# Fitting a nanobody to the phosphatase SixA

We start with a 119-residue nanobody that rests all three CDR loops, and a little framework, against the phosphohistidine phosphatase SixA from Ectothiorhodospiraceae. Every structure and outcome here is a computed, presumably reasonable guess, and nothing has been measured.

Our target: MWELVLVRHAIAEDPPPDGCLPDAERALTDKGRDRMKAAARGVTRLLPEIDLLLHSPLLRARQTADILAEEGPPPVERELHEGLAPGGDPDAFLAWLVDHPGRVMAVGHEPDLGALAAYALSGQTRSFMHFKKGGMLSLVFDQPPRPGGGELQWYLPARPLRQLAKAGR

Our starting nanobody: QVQLQESGGGLVQAGGSLRLSCAASGSDIKDYVMGWYRQAPGKLRELVAAITRKGRTRYADSVKGRFTISRDNAKNTVYLQMNSLKAEDTAVYYCNAIDSRRYPPEQYWGQGTQVTVSS

Backbone model:
Amino acid sequence: MWELVLVRHAIAEDPPPDGCLPDAERALTDKGRDRMKAAARGVTRLLPEIDLLLHSPLLRARQTADILAEEGPPPVERELHEGLAPGGDPDAFLAWLVDHPGRVMAVGHEPDLGALAAYALSGQTRSFMHFKKGGMLSLVFDQPPRPGGGELQWYLPARPLRQLAKAGR
Amino acid sequence: QVQLQESGGGLVQAGGSLRLSCAASGSDIKDYVMGWYRQAPGKLRELVAAITRKGRTRYADSVKGRFTISRDNAKNTVYLQMNSLKAEDTAVYYCNAIDSRRYPPEQYWGQGTQVTVSS
């Protein structure tokens, strides 16, 4: 059994006007952090814990993963995954996932997450969804991961996740 | 390619312990993701525990804190230590190997060993 939970990083700062800050070093905004904390608390109602929390090497993904680890379902382990950086290969990621059974949460970027989700679910990388910042998607494989072998469980943008955090508290 | 033989099953009282072994031949287990699955009568086969090539472990929620998977690559053997056994742990236990170096990945299964927990 493999469960893959894809997360688009939270709202980050715009590039500065002078262009001197590398893209990889753009941090989350205060608004992004606050909204992500609420979304992370919301997803605890769907997920009891995470076996492995992955994030891309970019700062905004690492900061999103920090919030998920602190406010969301507790992760057993955390790891930087280079394949979650922009331009990553969906096929290589699924091949890697075969070696990681259990519940894996992965923080990444558009358009790569949309392509990865489409590849896992349909076998093709043409995205059919708009993955919003702080949004989360869950899919499962009951056999070793392969293209088109996944089954969608849910997709929730950040706002519904924040609303879920409030329900029944 | 890899052949798997489970042993160590049997009848045990609730609260007791068993240790399952999975001996591999035909290939080195160092190259495989190893796991234990179980199937009770009328139920689907479910993951119990898995251990990656690097030693990372994963457990089903129902067995966390009671079961421990380990591997000994030198002896080509995988173990499942089962403590604090309950009646609901009664099942046939299967050893599993996944060759994650190949795409699409290949799976191999043992024939299974019965574990029966009496109250």
């Amino acid at each position: 059994m493999w469960e893959l939970v894809l997360v688009r990083h939270a709202i980050a700062e715009d590039p500065p006007p002078d262009g001197c800050l590398p893209d990889a070093e753009r941090a989350l905004t205060d608004k992004g952090r606050d909204r992500m904390k609420a979304a992370a608390r919301g997803v605890t109602r769907l997920l009891p814990e995470i076996d492995l929390l992955l994030h891309s090497p970019l700062l905004r993904a690492r900061q999103t993963a920090d919030i998920l680890a602190e406010e969301g379902p507790p992760p057993v382990e955390r790891e930087l995954h280079e394949g979650l950086a922009p331009g990553g290969d969906p096929d290589a990621f699924l091949a890697w996932l075969v070696d990681h059974p259990g519940r894996v949460m992965a923080v990444g970027h558009e358009p790569d997450l949309g392509a990865l989700a489409a590849y896992a679910l349909s076998g093709q990388t043409r995205s059919f969804m708009h993955f919003k910042k702080g949004g989360m998607l869950s899919l499962v494989f009951d056999q070793p991961p392969r293209p088109g072998g996944g089954e969608l469980q849910w997709y929730l943008p950040a706002r519904p996740l924040r609303q879920l955090a409030k329900a029944g508290r | 390619q890899v052949q798997l033989q489970e042993s160590g099953g049997g009848l045990v009282q609730a609260g007791g312990s068993l240790r399952l072994s999975c001996a591999a031949s035909g290939s080195d287990i160092k190259d495989y993701v190893m796991g234990w699955y179980r199937q009770a009568p009328g139920k689907l086969r479910e993951l119990v525990a898995a251990i990656t090539r690097k030693g990372r472990t994963r457990y089903a929620d129902s067995v966390k804190g009671r079961f421990t998977i380990s591997r000994d690559n030198a002896k080509n053997t995988v173990y499942l230590q089962m403590n604090s056994l309950k009646a609901e742990d009664t099942a046939v236990y299967y050893c599993n190997a996944i060759d994650s170096r190949r795409y699409p990945p290949e799976q191999y299964w043992g024939q299974g060993t019965q574990v029966t927990v009496s109250s």

Numbering is sequential along each chain, with no antibody scheme. In CDR1, the binder's V33 touches target D99 and P101. CDR2 makes salt bridges: R53 to target D99, R56 to target E77 and E79, and R58 to target D51. CDR3 spreads across target W2, D91, V98, D99 and the loop from Q143 to P147. In the framework, D61 and K64 lie near target E49.

## 1. R58N

We first examine binding for R58N, and the result is a predicted loss relative to the start. In CDR2, the arginine pairs with target D51 and lies against P101 and G102. Asparagine is short, neutral and polar, so it probably replaces neither the charge nor the hydrocarbon stem. The variant cannot be placed reliably, and we keep the start.

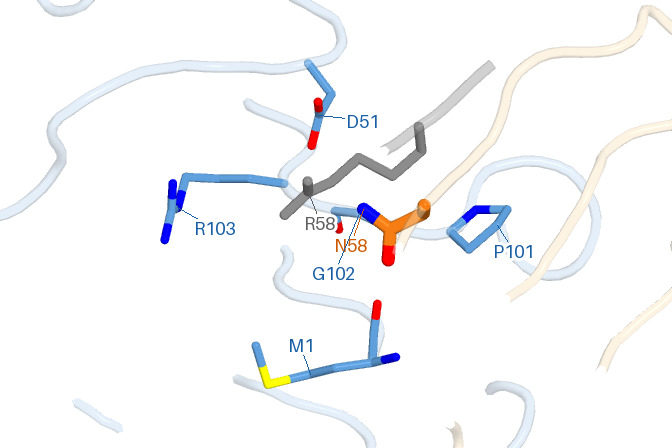
R58N, with the old side chain gray, the new one orange, and target residues including D51, P101 and G102 blue. Only one of the repeated predictions is pictured each time, with dashes for its possible hydrogen bonds; the text counts only contacts that most of the models share.

## 2. D28T

We try D28T, and modelled binding holds about steady. Neither aspartate nor threonine makes lasting contact with the target from this CDR1 position, which presumably explains why removing the charge matters little. We do not carry the substitution forward.

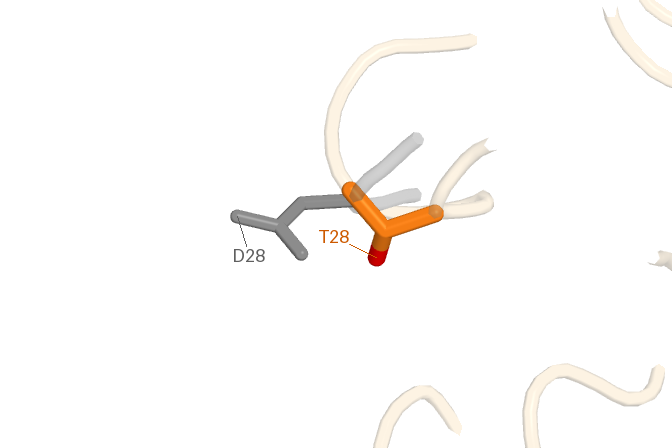
D28T, with no target residue close enough to be drawn.

## 3. V33N

In the V33N variant, predicted recognition of the target is poorer. Valine rests against target D99 and P101, whereas asparagine yields no trustworthy arrangement. A polar amide is probably a poor partner for the nonpolar proline ring. The starting design stands.

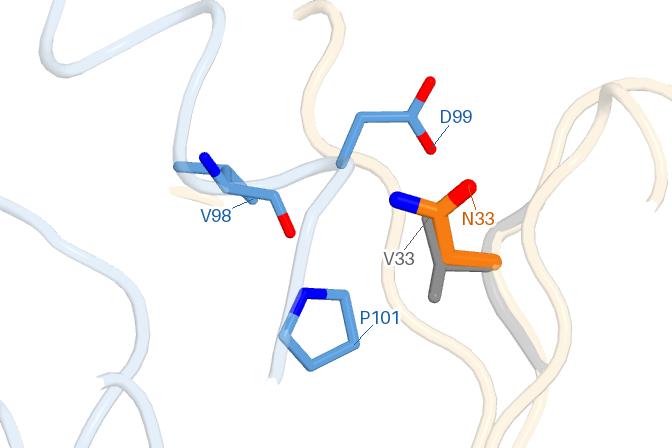
V33N laid onto the earlier pose, beside target V98, D99 and P101.

## 4. S100R

Should we adopt S100R, we expect the target to be held more weakly. This CDR3 serine sits against target V98 and D99, on a helix. With arginine the pose is uncertain, perhaps because there is no room for so long a side chain. We keep serine.

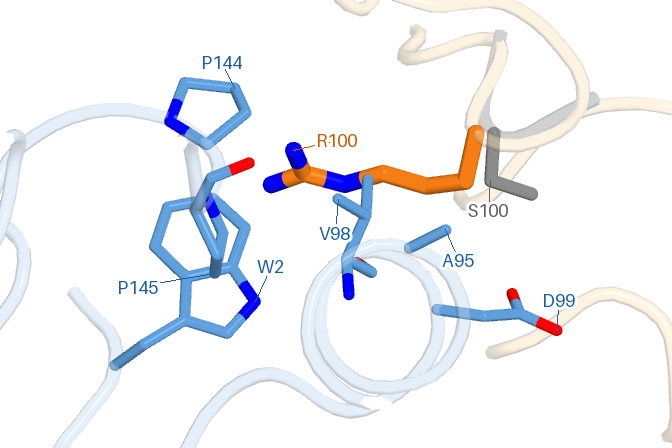
S100R laid onto the earlier pose, near target W2, A95, V98, D99 and P144.

## 5. Q107K

Q107K seems to diminish predicted affinity. The glutamine, in CDR3, hydrogen bonds to target Q143 and leans on P144. Lysine adds a charge and cannot accept a hydrogen bond, so it may not reproduce that fit, though we have no dependable structure to check. Glutamine stays.

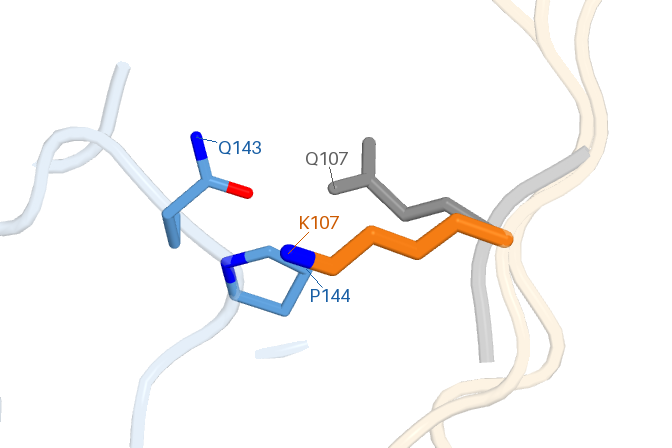
Q107K laid onto the earlier pose, beside target Q143 and P144.

## 6. R58L

We examine binding for R58L, and the result is a computed gain over the start. Leucine gives up arginine's salt bridge to target D51 but keeps the contacts with P101 and G102. Nearby, binder R56 loses its close fit against target E77, its salt bridge to E79 and its hydrogen bond to H100.

Notice that the design improves while shedding polar contacts. A compact nonpolar cover for the proline and glycine may be worth more than salt bridges that compete with water. We carry R58L forward.

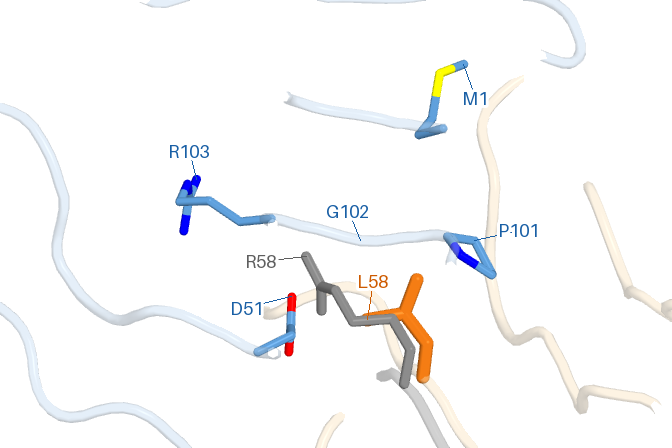
R58L beside target D51, P101 and G102.

## 7. S100T

We try S100T, and modelled binding drops below that of the best design so far. Threonine adds only a methyl group where serine meets target V98 and D99, yet the complex no longer settles convincingly. Together with the arginine result, this suggests a tight space. Serine remains.

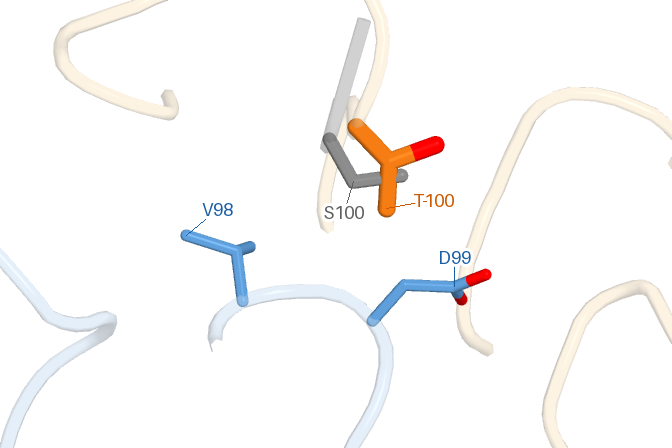
S100T beside target V98 and D99.

## 8. R53F

In the R53F variant, predicted recognition is far poorer. Arginine forms a salt bridge from CDR2 to target D99, and with phenylalanine no credible pose emerges. The likely trouble is a bulky ring that offers the carboxylate neither a charge nor a hydrogen bond. We set it aside.

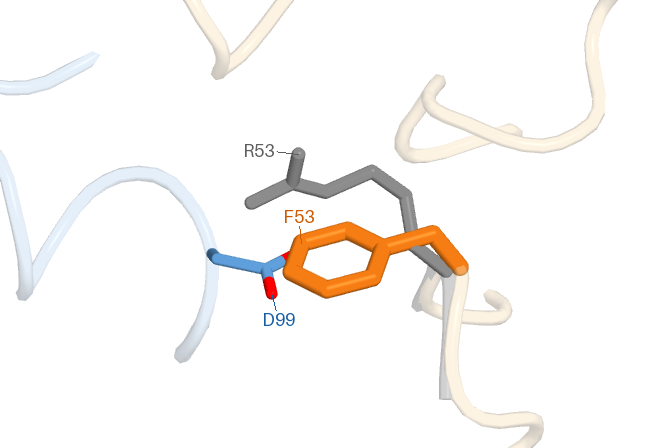
R53F laid onto the earlier pose, next to target D99.

## 9. Q107G

Should we adopt Q107G, the target is predicted to be held far more weakly. Glycine removes the side chain that meets target Q143 and P144, and the binder's placement becomes doubtful. Added flexibility in CDR3 may compound the loss. We keep glutamine.

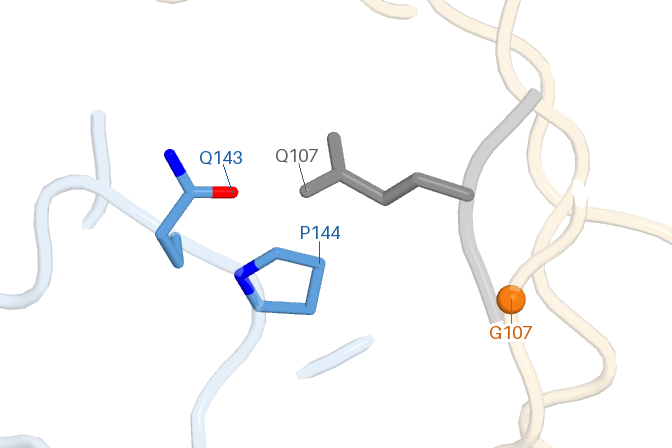
Q107G beside target Q143 and P144.

## 10. R53S

R53S seems to enhance computed affinity. The salt bridge to target D99 gives way to hydrogen bonding with the same residue, partly through backbone. Compare phenylalanine, which also removes the charge. What this spot apparently favors is a small polar residue that can approach the aspartate closely. The best design so far is now R53S/R58L.

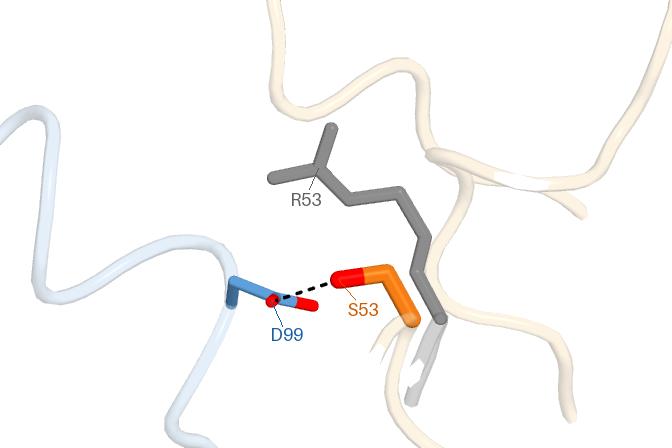
R53S next to target D99.

## 11. R56Y

We examine binding for R56Y, and the result is a large predicted loss. By this stage, the CDR2 arginine hydrogen bonds to the backbone of target P101. Tyrosine leaves the pose unresolved. Its rigid ring may be unable to make that bond, and losing a positive charge near the target's acidic residues could also hurt. Arginine stays.

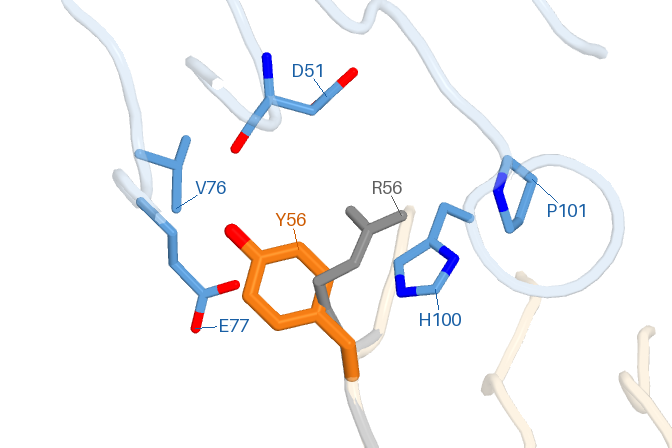
R56Y laid onto the earlier pose, near target D51, E77, H100 and P101.

## 12. V33L

We try V33L, and modelled binding rises. In the best design so far, valine touches only target D99. Leucine instead reaches target W2 and P101, whose rings plausibly suit a longer hydrophobic side chain. That reading also fits the loss with polar asparagine. We carry V33L forward.

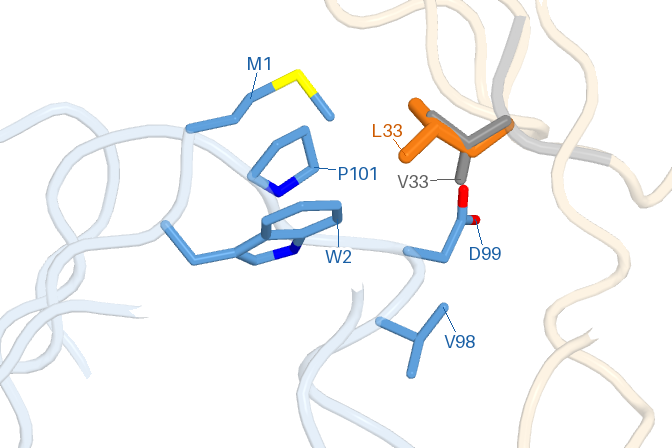
V33L among target W2, V98, D99 and P101.

## 13. Y103F

In the Y103F variant, predicted recognition is better. The CDR3 tyrosine hydrogen bonds to target D91 and lies against D91, L94, A95 and P147. Phenylalanine forfeits that bond, keeps those neighbors and adds target V98, P145 and R146. Binder P104 now touches target R146 too, and binder P105 gains a backbone hydrogen bond to it.

Removing the hydroxyl appears to let the ring settle between the target's helix and loop. Y103F joins the substitutions we keep.

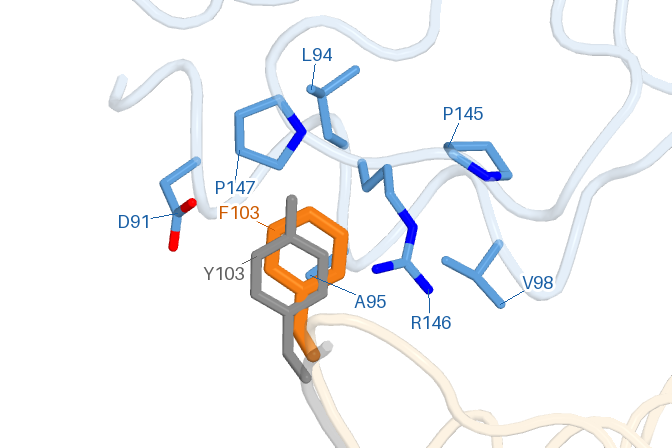
Y103F among target D91, L94, A95, V98, P145, R146 and P147.

## 14. L58S

Should we adopt L58S, we expect a far weaker hold on the target. Leucine covers target P101 and G102, while serine reaches only P101. Elsewhere, binder L33 loses target W2, and binder S53 loses its hydrogen bonding to target D99.

Binder A50 does gain contact with target P101, and binder D61 pairs with target R103, although that arginine also comes near the like charge of binder K64. Serine may be too small and polar to keep the interface seated. We keep leucine.

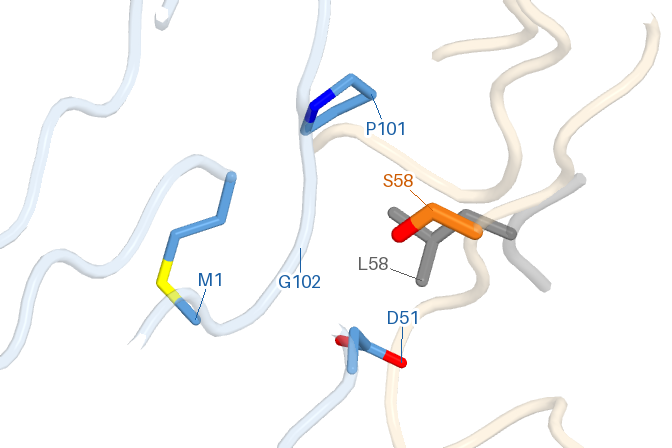
L58S beside target D51, P101 and G102.

## 15. L58F

L58F seems to diminish predicted affinity sharply. Phenylalanine retains leucine's contact with target G102 but loses P101. Binder S53 also loses its backbone hydrogen bond to target D99, and binder P104 parts from target R146. Being hydrophobic is apparently not enough, as the larger, flat ring probably displaces the binder. Leucine stays.

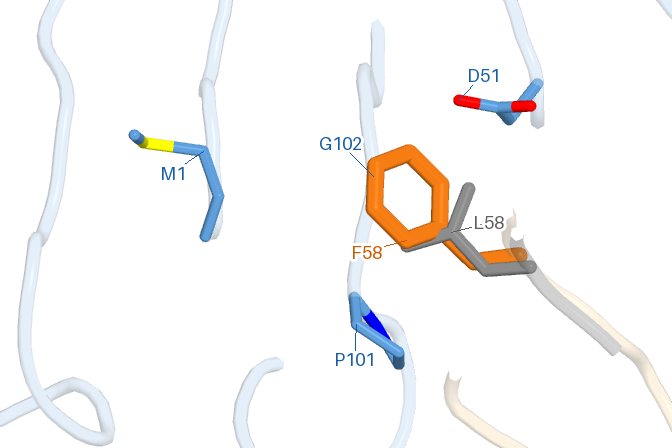
L58F beside target D51, P101 and G102.

## What SixA asks of a binder

The best design overall is V33L/R53S/R58L/Y103F. It is predicted to bind far better than the start, and its interface is modelled with confidence.

Its sequence: QVQLQESGGGLVQAGGSLRLSCAASGSDIKDYLMGWYRQAPGKLRELVAAITSKGRTLYADSVKGRFTISRDNAKNTVYLQMNSLKAEDTAVYYCNAIDSRRFPPEQYWGQGTQVTVSS

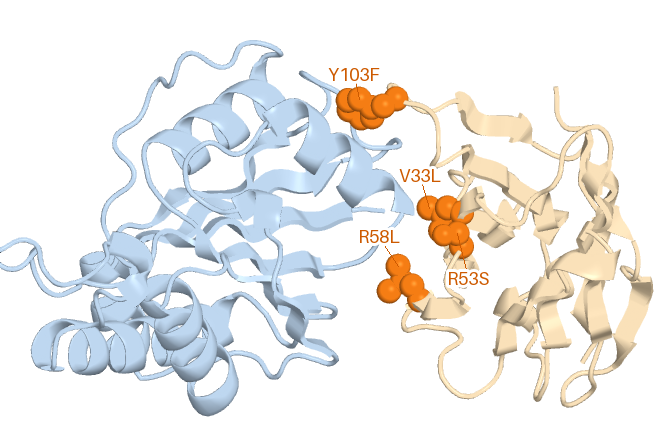
The final complex, with the target pale blue, the binder pale orange and the V33L/R53S/R58L/Y103F side chains as orange spheres.

So what do we take home? The predictions favor well-fitted nonpolar side chains at three binder positions: leucine at 33 against target W2 and P101, leucine at 58 over target P101 and G102, and phenylalanine at 103 between the target's helix and proline-rich loop. Binder T52, K64, I98, P104 and P105 also make contact, but no substitution tests them.

Around those anchors, the predictions favor particular polar residues in the binder: serine at 53 to hydrogen bond with target D99, a small serine at 100 beside that same aspartate, and glutamine at 107 for target Q143 and P144. Arginine is preferred to tyrosine at 56, although the final contacts do not explain why.

For the binder, they argue against asparagine at 33, short polar residues at 58, the aromatic rings tried at 53, 56 and 58, extra bulk at 100, and lysine or glycine at 107. Though this site is rich in acidic residues, the predictions at 53 and 58 favor a close fit over a salt bridge.